The target was a bacterial group 1 truncated hemoglobin with the sequence: MSTLYERLGGEEAVDAAVDIFYDKVIADERISDYFINLDMVAQATKQKNFLTMVFGGPSNYGGKDMRSGHAHLGLNEEHFDAVVENLAATLQELNVAESDINDVANIANSVKDDVLNR

The starting design was a 68-residue minibinder with the sequence: PSLEQRLLRLLFRKLREAFDDDPNADFDALISYLMILGFAGARGKYEEVVEEVMRNARRALEEVRRAQ

This is the structural model for those sequences.
Amino acid sequence: MSTLYERLGGEEAVDAAVDIFYDKVIADERISDYFINLDMVAQATKQKNFLTMVFGGPSNYGGKDMRSGHAHLGLNEEHFDAVVENLAATLQELNVAESDINDVANIANSVKDDVLNR
Amino acid sequence: PSLEQRLLRLLFRKLREAFDDDPNADFDALISYLMILGFAGARGKYEEVVEEVMRNARRALEEVRRAQ
């Protein structure tokens, strides 16, 4: 029986989505400040490895210490909206149907207040 | 809140916990969360994808805790 990772398109799909998404995020001035001093190859690799792990793919997620949950950085509504917009643009580039993109945005918005700690 | 909303809230909380000592942990967790939703939307199977993601994430976190 195939893993979720394989059913989602495996390494190729995860790599493409992450790379396209980060290219858009670093170009978005509403949120690019958070990435200015980061090694973006390392950031993308971290996300690819994490997504591979949660989808059940071949990954050894290397978090030895579960103290990584820092106190909130103060994410605001503009940050949330910017990420959702860039996700939608990524899905458009990957030829996802508009109705599915709208469903993703609706689900994201339904939990926005919880994510922003409101 | 619906069962789906409770699961999505739990997913975000677990994603925030899953990142190492990352100075942008909240932002990285948000990115992972929305990427997971994007993959779920592209497949049209939100509950199935989210449930499987939660099982995989819990397994990985338990393995990390055992190593400590």

The site was a largely hydrophobic groove between target helices, bordered by polar residues such as Lys46, Gln47 and Asp114. The binder's second helix lay along it, flanked by the first and third. All structures and binding outcomes described here were computed, and none was measured. Each round altered the baseline, meaning the best design up to that point.

Round 1 changed Phe39 to Tyr in the binder's second helix, where the phenylalanine sat among target Leu8, Ala13, Val14, Ala17 and Phe55. The predicted effect was negative. The variant could not be placed reliably on the target, possibly because this nonpolar pocket offered a hydroxyl neither room nor a partner.

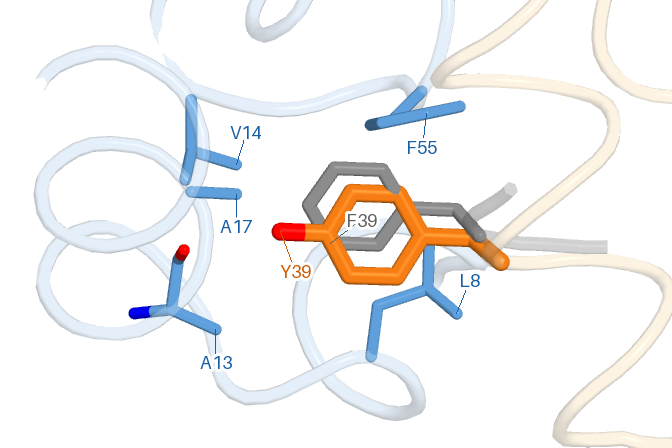
Phe39 to Tyr, with the old side chain in gray, the new in orange, and target Leu8, Ala13, Val14, Ala17 and Phe55 in blue. In every panel, a dashed line is a polar contact in that particular model; some don't hold up in repeat predictions, and the text doesn't count them.

Round 2 combined Tyr33 to Ile, Glu48 to Thr and Glu52 to Asp. Tyr33 had touched target Val111, Glu48 had no stable partner, and Glu52 had hydrogen-bonded to the backbone of target Leu4 and paired with Arg7. The variant was a poorer predicted binder, with an uncertain binding mode. Losing the ring or shortening the acid could have contributed, but the effects were not separated.

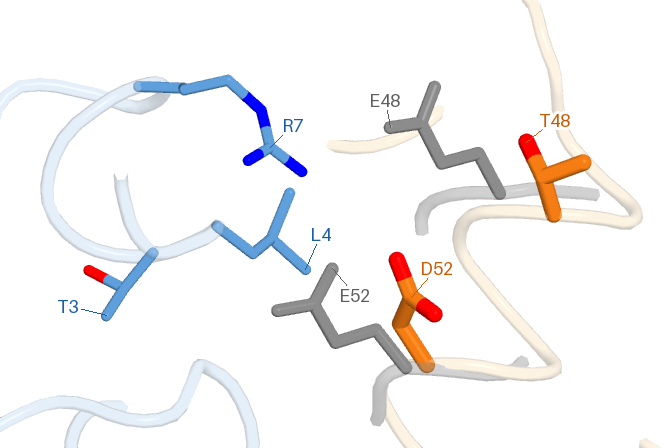
Glu52 to Asp and Glu48 to Thr, near target Thr3, Leu4 and Arg7.

In round 3, Ser32 to Ala removed a hydroxyl from a residue that hydrogen-bonded to target Gln47 and lay against Phe50. The predicted effect was neutral, and serine was retained. Alanine kept the Phe50 contact, suggesting that the hydrogen bond added little.

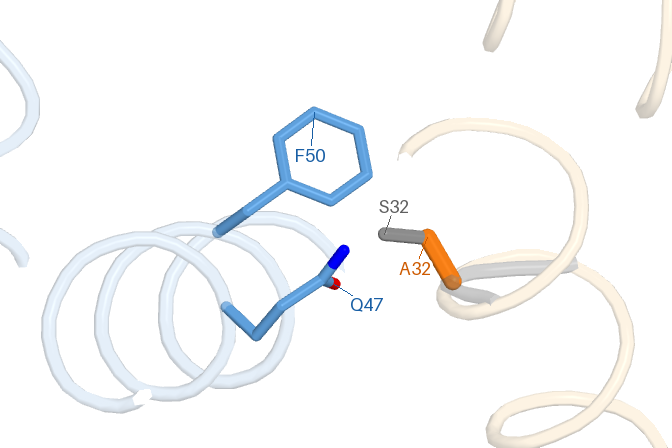
Ser32 to Ala, beside target Gln47 and Phe50.

Round 4 changed Val53 to Phe in the third helix, where valine rested on target Val54 and Phe55. This was computed to be unfavorable. No dependable complex emerged, and the ring was probably too large for the space between the helices.

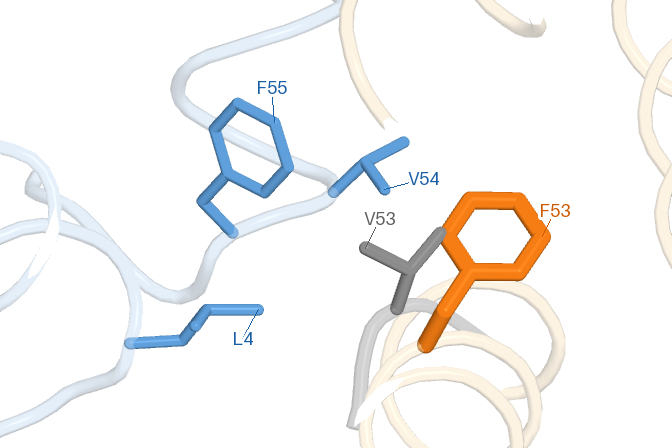
Val53 to Phe, with target Leu4, Val54 and Phe55.

Round 5 changed Asp20 to Leu in the loop after the first helix, where aspartate only grazed target Ser68. Predicted binding was essentially unchanged, and the baseline stood. Leucine merely brushed target Gly69 and His70, consistent with a side chain contributing little direct contact.

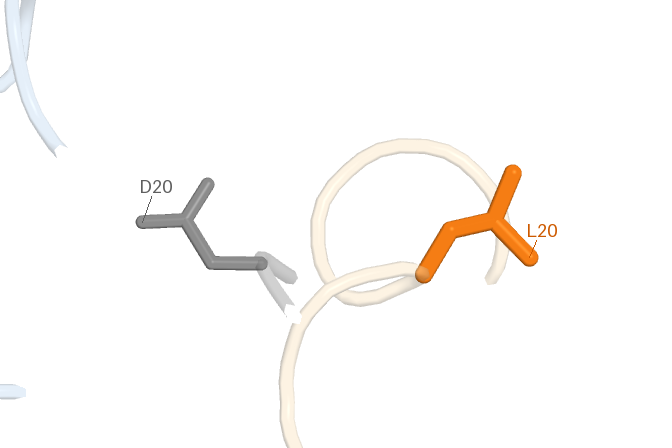
Asp20 to Leu, with the earlier binder superimposed on the new pose.

In round 6, Phe27 to Glu replaced a second-helix ring surrounded by target Ile31, Tyr34, Phe35, Leu75, His79 and Val83. The predicted effect was negative, and the binder's position became uncertain. Glutamate would be expected to fill this pocket poorly and to pay a penalty for burying its charge.

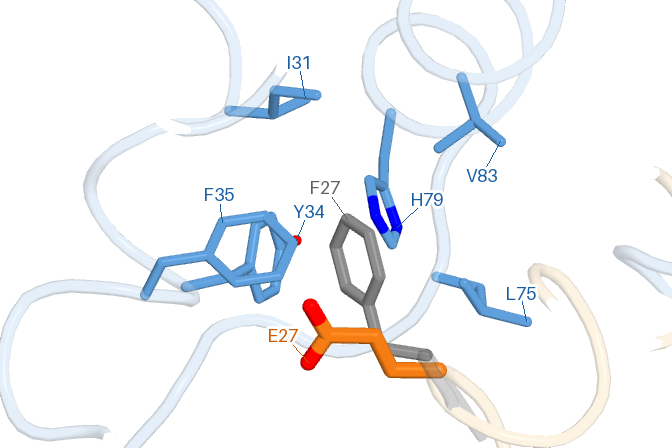
Phe27 to Glu, among target Ile31, Tyr34, Phe35, Leu75, His79 and Val83.

Round 7 combined Arg9 to Lys, Met35 to Val and Tyr46 to Asn. Arg9 had formed a salt bridge with target Asp114, Met35 had reached target Ala17, Val18, Phe21 and Leu51, and Tyr46 had met target Val104 and Ile107. The set was computed to be unfavorable and gave no well-defined complex. Lost hydrophobic packing at positions 35 and 46 was a plausible cause, although no change was isolated.

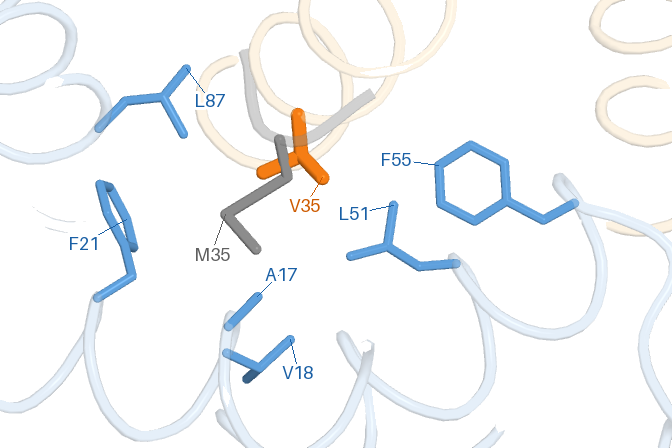
Met35 to Val, with target Ala17, Val18, Phe21, Leu51, Phe55 and Leu87.

Round 8 changed Ala42 to Ser late in the second helix, where alanine touched target Val96. The variant was a comparable predicted binder and was not adopted. Serine made only glancing contact with target Asp100; the groove's edge apparently tolerated either small residue.

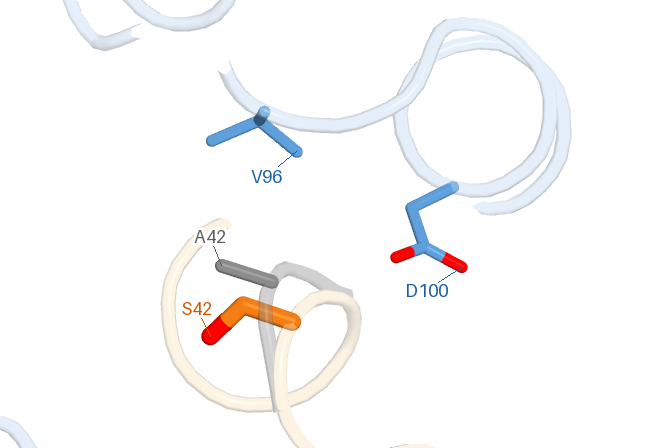
Ala42 to Ser, near target Val96 and Asp100.

Round 9 changed Leu34 to Asp midway along the second helix, where leucine lay against target Val83 and Val84. The predicted effect was strongly negative. No reliable placement was obtained, probably because a carboxylate would have to shed its water against nonpolar side chains. Aspartate also supports helices less well than leucine.

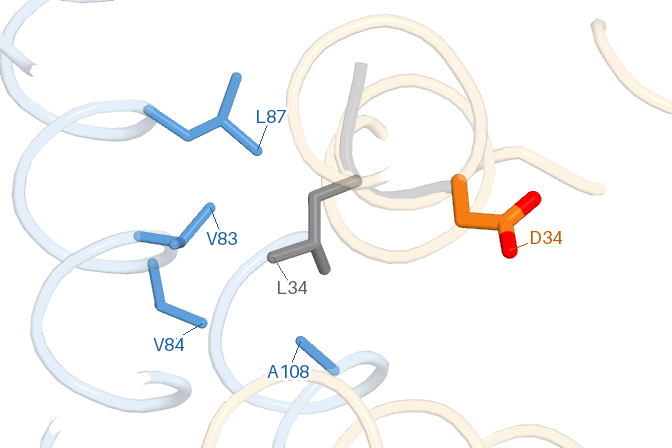
Leu34 to Asp, superimposed on the earlier pose, with target Val83, Val84, Leu87 and Ala108.

Round 10 returned to the loop residue that skimmed target Ser68, changing Asp20 to Pro. This was computed to be favorable, and the variant became the baseline. Proline had no persistent target contact, but the binder shifted: its Glu4 reached target Ile107, its Gln5 hydrogen-bonded to Asp114, and its Leu8 met Val115, while its Ala18 and Phe19 left Phe50. Since leucine here had been neutral, proline's restriction of the backbone was a likelier cause than removal of the charge.

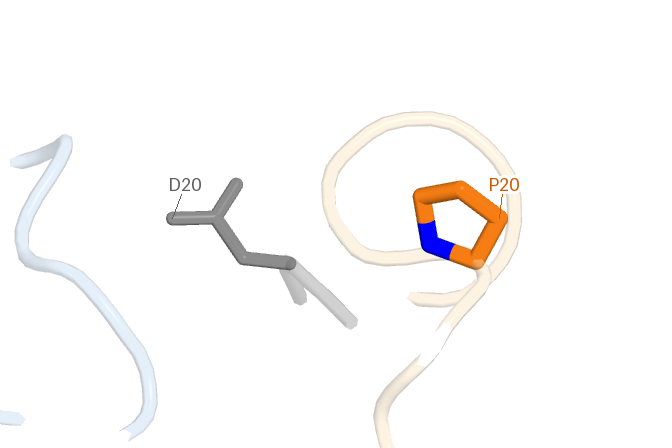
Asp20 to Pro, with the earlier binder superimposed on the new pose.

In round 11, Phe39 to Ile replaced the ring enclosed by target Leu8, Ala13, Val14, Ala17 and Phe55. The result was a far poorer predicted binder. Isoleucine still touched target Leu8 and Phe55 but fell short of the others. Together with the tyrosine result, this suggested a pocket closely matched to phenylalanine in both shape and polarity.

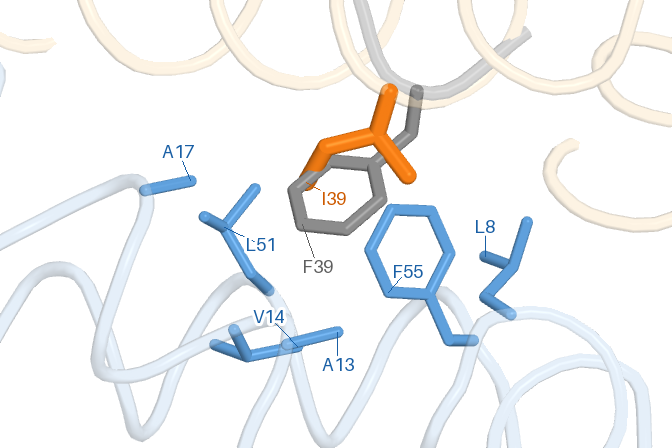
Phe39 to Ile, among target Leu8, Ala13, Val14, Ala17, Leu51 and Phe55.

Round 12 changed Ala42 to Leu at the contact with target Val96. The predicted effect was negative. Leucine found no additional partner, and binder Arg43 came close to the similarly charged target Arg7. Because serine had been tolerated, the extra bulk may have disturbed the seating of this helix end.

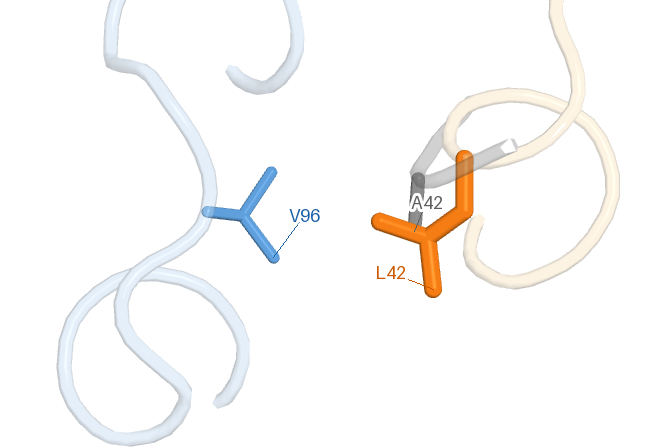
Ala42 to Leu, beside target Val96.

Round 13 changed Leu15 to Phe in the first helix, where leucine leaned on target Phe50. The variant was a far better predicted binder and became the baseline, with Pro20 retained. Phe15 touched target Lys46 as well as Phe50. In the adjoining loop, binder Phe19 gained contact with target Lys46 and Asp65, and binder Asp22 formed a backbone hydrogen bond to Asp65. The broader ring probably covered this patch more fully and helped seat the loop.

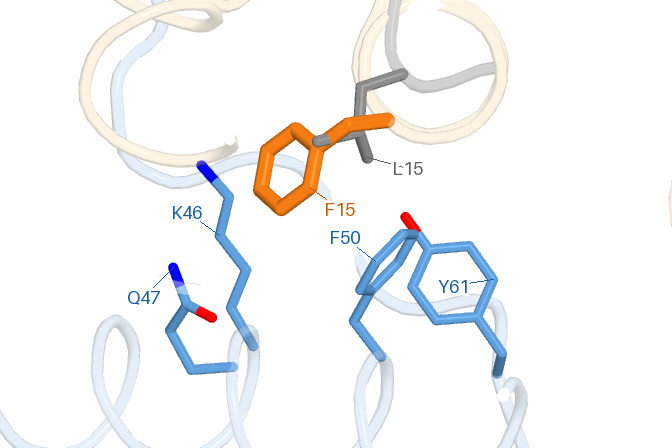
Leu15 to Phe, with target Lys46, Gln47, Phe50 and Tyr61.

In round 14, Tyr33 to Phe removed the hydroxyl from a ring resting on target Val111. The change was computed to be unfavorable. The Val111 contact survived, while binder Phe15 lost target Lys46 and binder Asp22 lost target Asp65 and Arg67. The local contacts did not explain the preference for tyrosine.

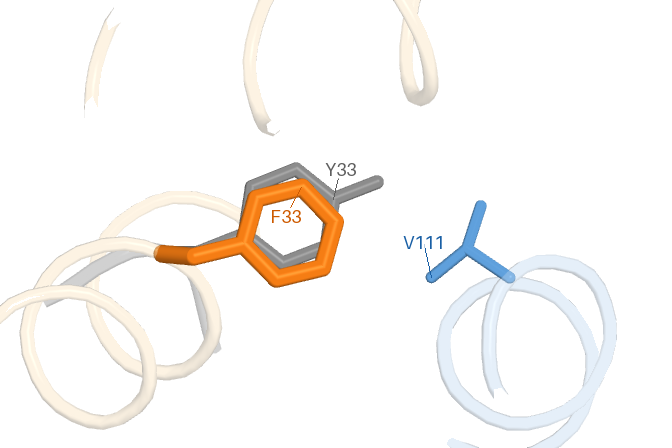
Tyr33 to Phe, beside target Val111.

Round 15 combined Phe12 to Arg, Asn24 to Leu and Val49 to Phe. Phe12 had covered target Val115 and Arg118, Asn24 had touched target Tyr34 and hydrogen-bonded to the backbone of Ala71 and Leu73, and Val49 had met target Leu4. Their joint predicted effect was negative. Arg12 hydrogen-bonded to the backbone of target Asp114 and Val115, Leu24 lay against target Tyr34 and Leu73, and Phe49 added target Leu8 and Phe55. These contacts may not have repaid the lost ring at position 12 or hydrogen bonds at position 24.

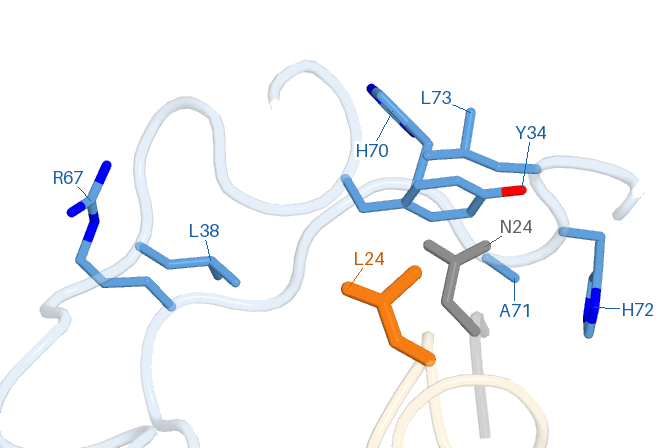
Asn24 to Leu, with target Tyr34, Leu38, Arg67 and His70 through Leu73.

Round 16 changed Leu30 to Val in the second helix, where leucine contacted target Leu75, Phe80 and Val83. A poorer predicted binder resulted. Valine kept Phe80 and picked up target Val115 but lost Leu75 and Val83, suggesting that the shorter side chain underfilled the pocket.

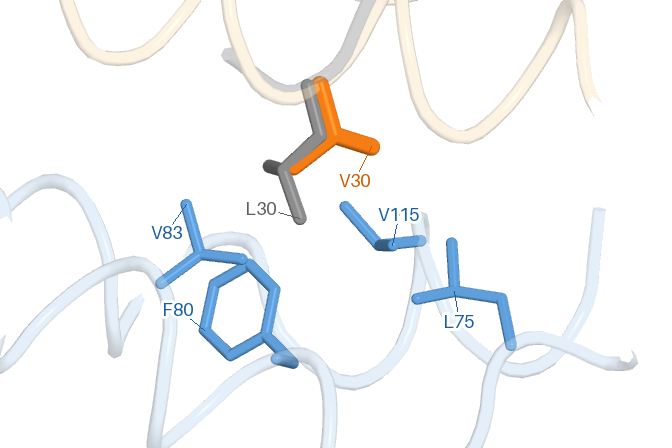
Leu30 to Val, among target Leu75, Phe80, Val83 and Val115.

In round 17, Phe12 to Ala removed the first-helix ring lying over target Val115 and Arg118. This was computed to be unfavorable. Alanine made no lasting contact with the target. The result implied that the ring's packing mattered, which also fitted the outcome of the combination containing Arg12.

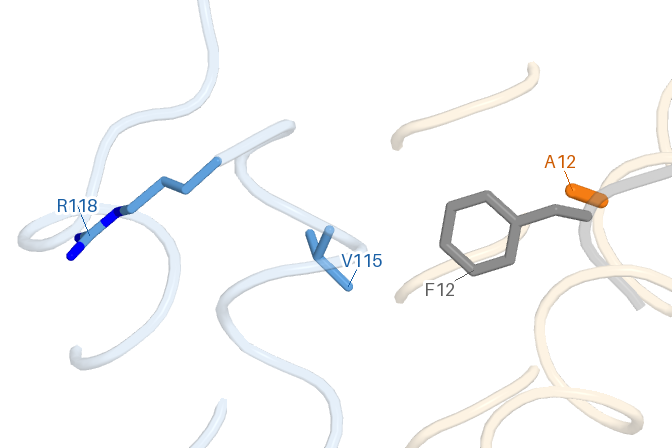
Phe12 to Ala, near target Val115 and Arg118.

Round 18 applied Val49 to Phe alone, at the third-helix contact with target Leu4. The predicted effect was neutral, so valine stayed. The ring again reached target Leu8 and Phe55, but binder Arg43 approached target Arg7, and repulsion may have offset the added packing. The decline in round 15 therefore more likely involved position 12, position 24 or both.

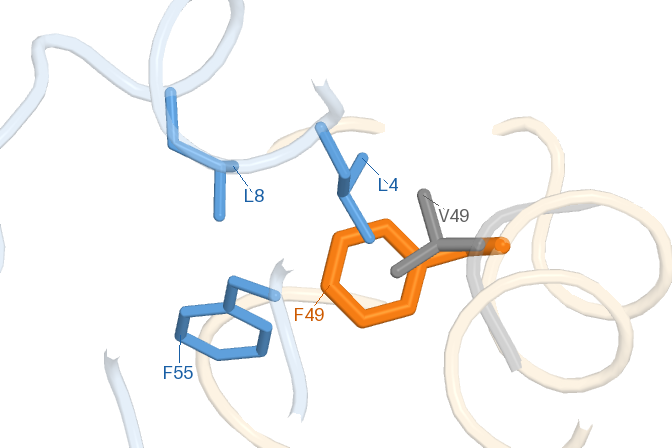
Val49 to Phe, with target Leu4, Leu8 and Phe55.

Round 19 combined Lys14 to Tyr, Leu30 to Phe and Gly41 to Lys. Lys14 had lain against target Phe50, Leu30 had contacted target Leu75, Phe80 and Val83, and Gly41 had scarcely reached target Asp100 and Val104. The predicted effect was positive, and all three changes entered the baseline. Tyr14 stayed on Phe50, Phe30 spanned target Phe80, Val83, Val84 and Val115, and Lys41 lay along target Asp100, Asp103 and Val104, forming a salt bridge with Asp103. Aromatic packing, fuller occupation of the pocket and charge pairing were all plausible contributors, but none could be credited individually.

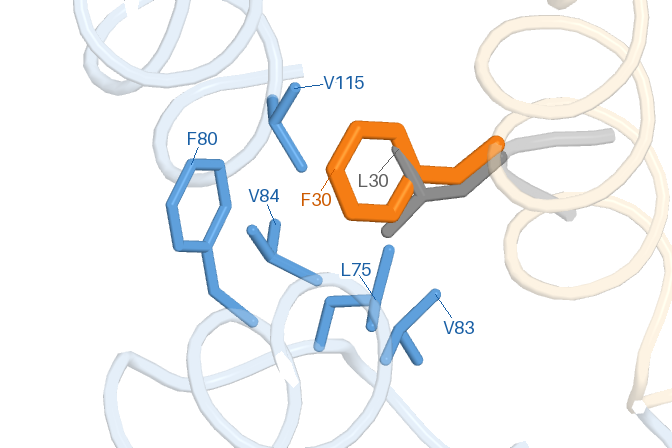
Leu30 to Phe, among target Leu75, Phe80, Val83, Val84 and Val115.

The best design overall came from round 19 and was a far better predicted binder than the start, with a confidently modelled interface. It carried Tyr14, Phe15, Pro20, Phe30 and Lys41 in the sequence: PSLEQRLLRLLFRYFREAFPDDPNADFDAFISYLMILGFAKARGKYEEVVEEVMRNARRALEEVRRAQ

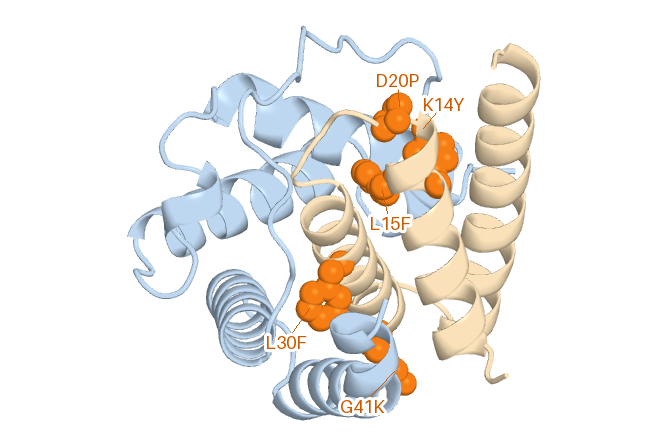
The whole final complex, with the target in pale blue, the binder in pale orange, and side chains differing from the start as orange spheres.

Overall, the predictions favored a binder that filled the groove with a closely fitted hydrophobic helix. They preferred phenylalanine at binder positions 27 and 39, leucine at 34 and tyrosine at 33. Binder Ile31, Met35 and Ile36 completed this face in the model, although none was tested alone. Position 30 favored leucine over the smaller valine and accepted phenylalanine within a favorable combination.

Beside the groove, the predictions favored phenylalanine at binder position 15, against target Phe50, and at position 12, against target Val115 and Arg118. Proline was preferred at loop position 20, probably for its effect on the backbone. Charged residues were accommodated at the rim, where binder Asp22 and Asp28 paired with target Lys46, binder Arg9 with target Asp114, and binder Lys41 with target Asp103, although the separate value of these pairs was not established.

The predictions disfavored acids at the enclosed binder positions 27 and 34, a hydroxyl or a shorter branched side chain at 39, removal of the ring at 12, and added bulk at 42 or 53, where alanine and valine sufficed. Extra contact alone, as at position 49, was not enough to improve predicted binding.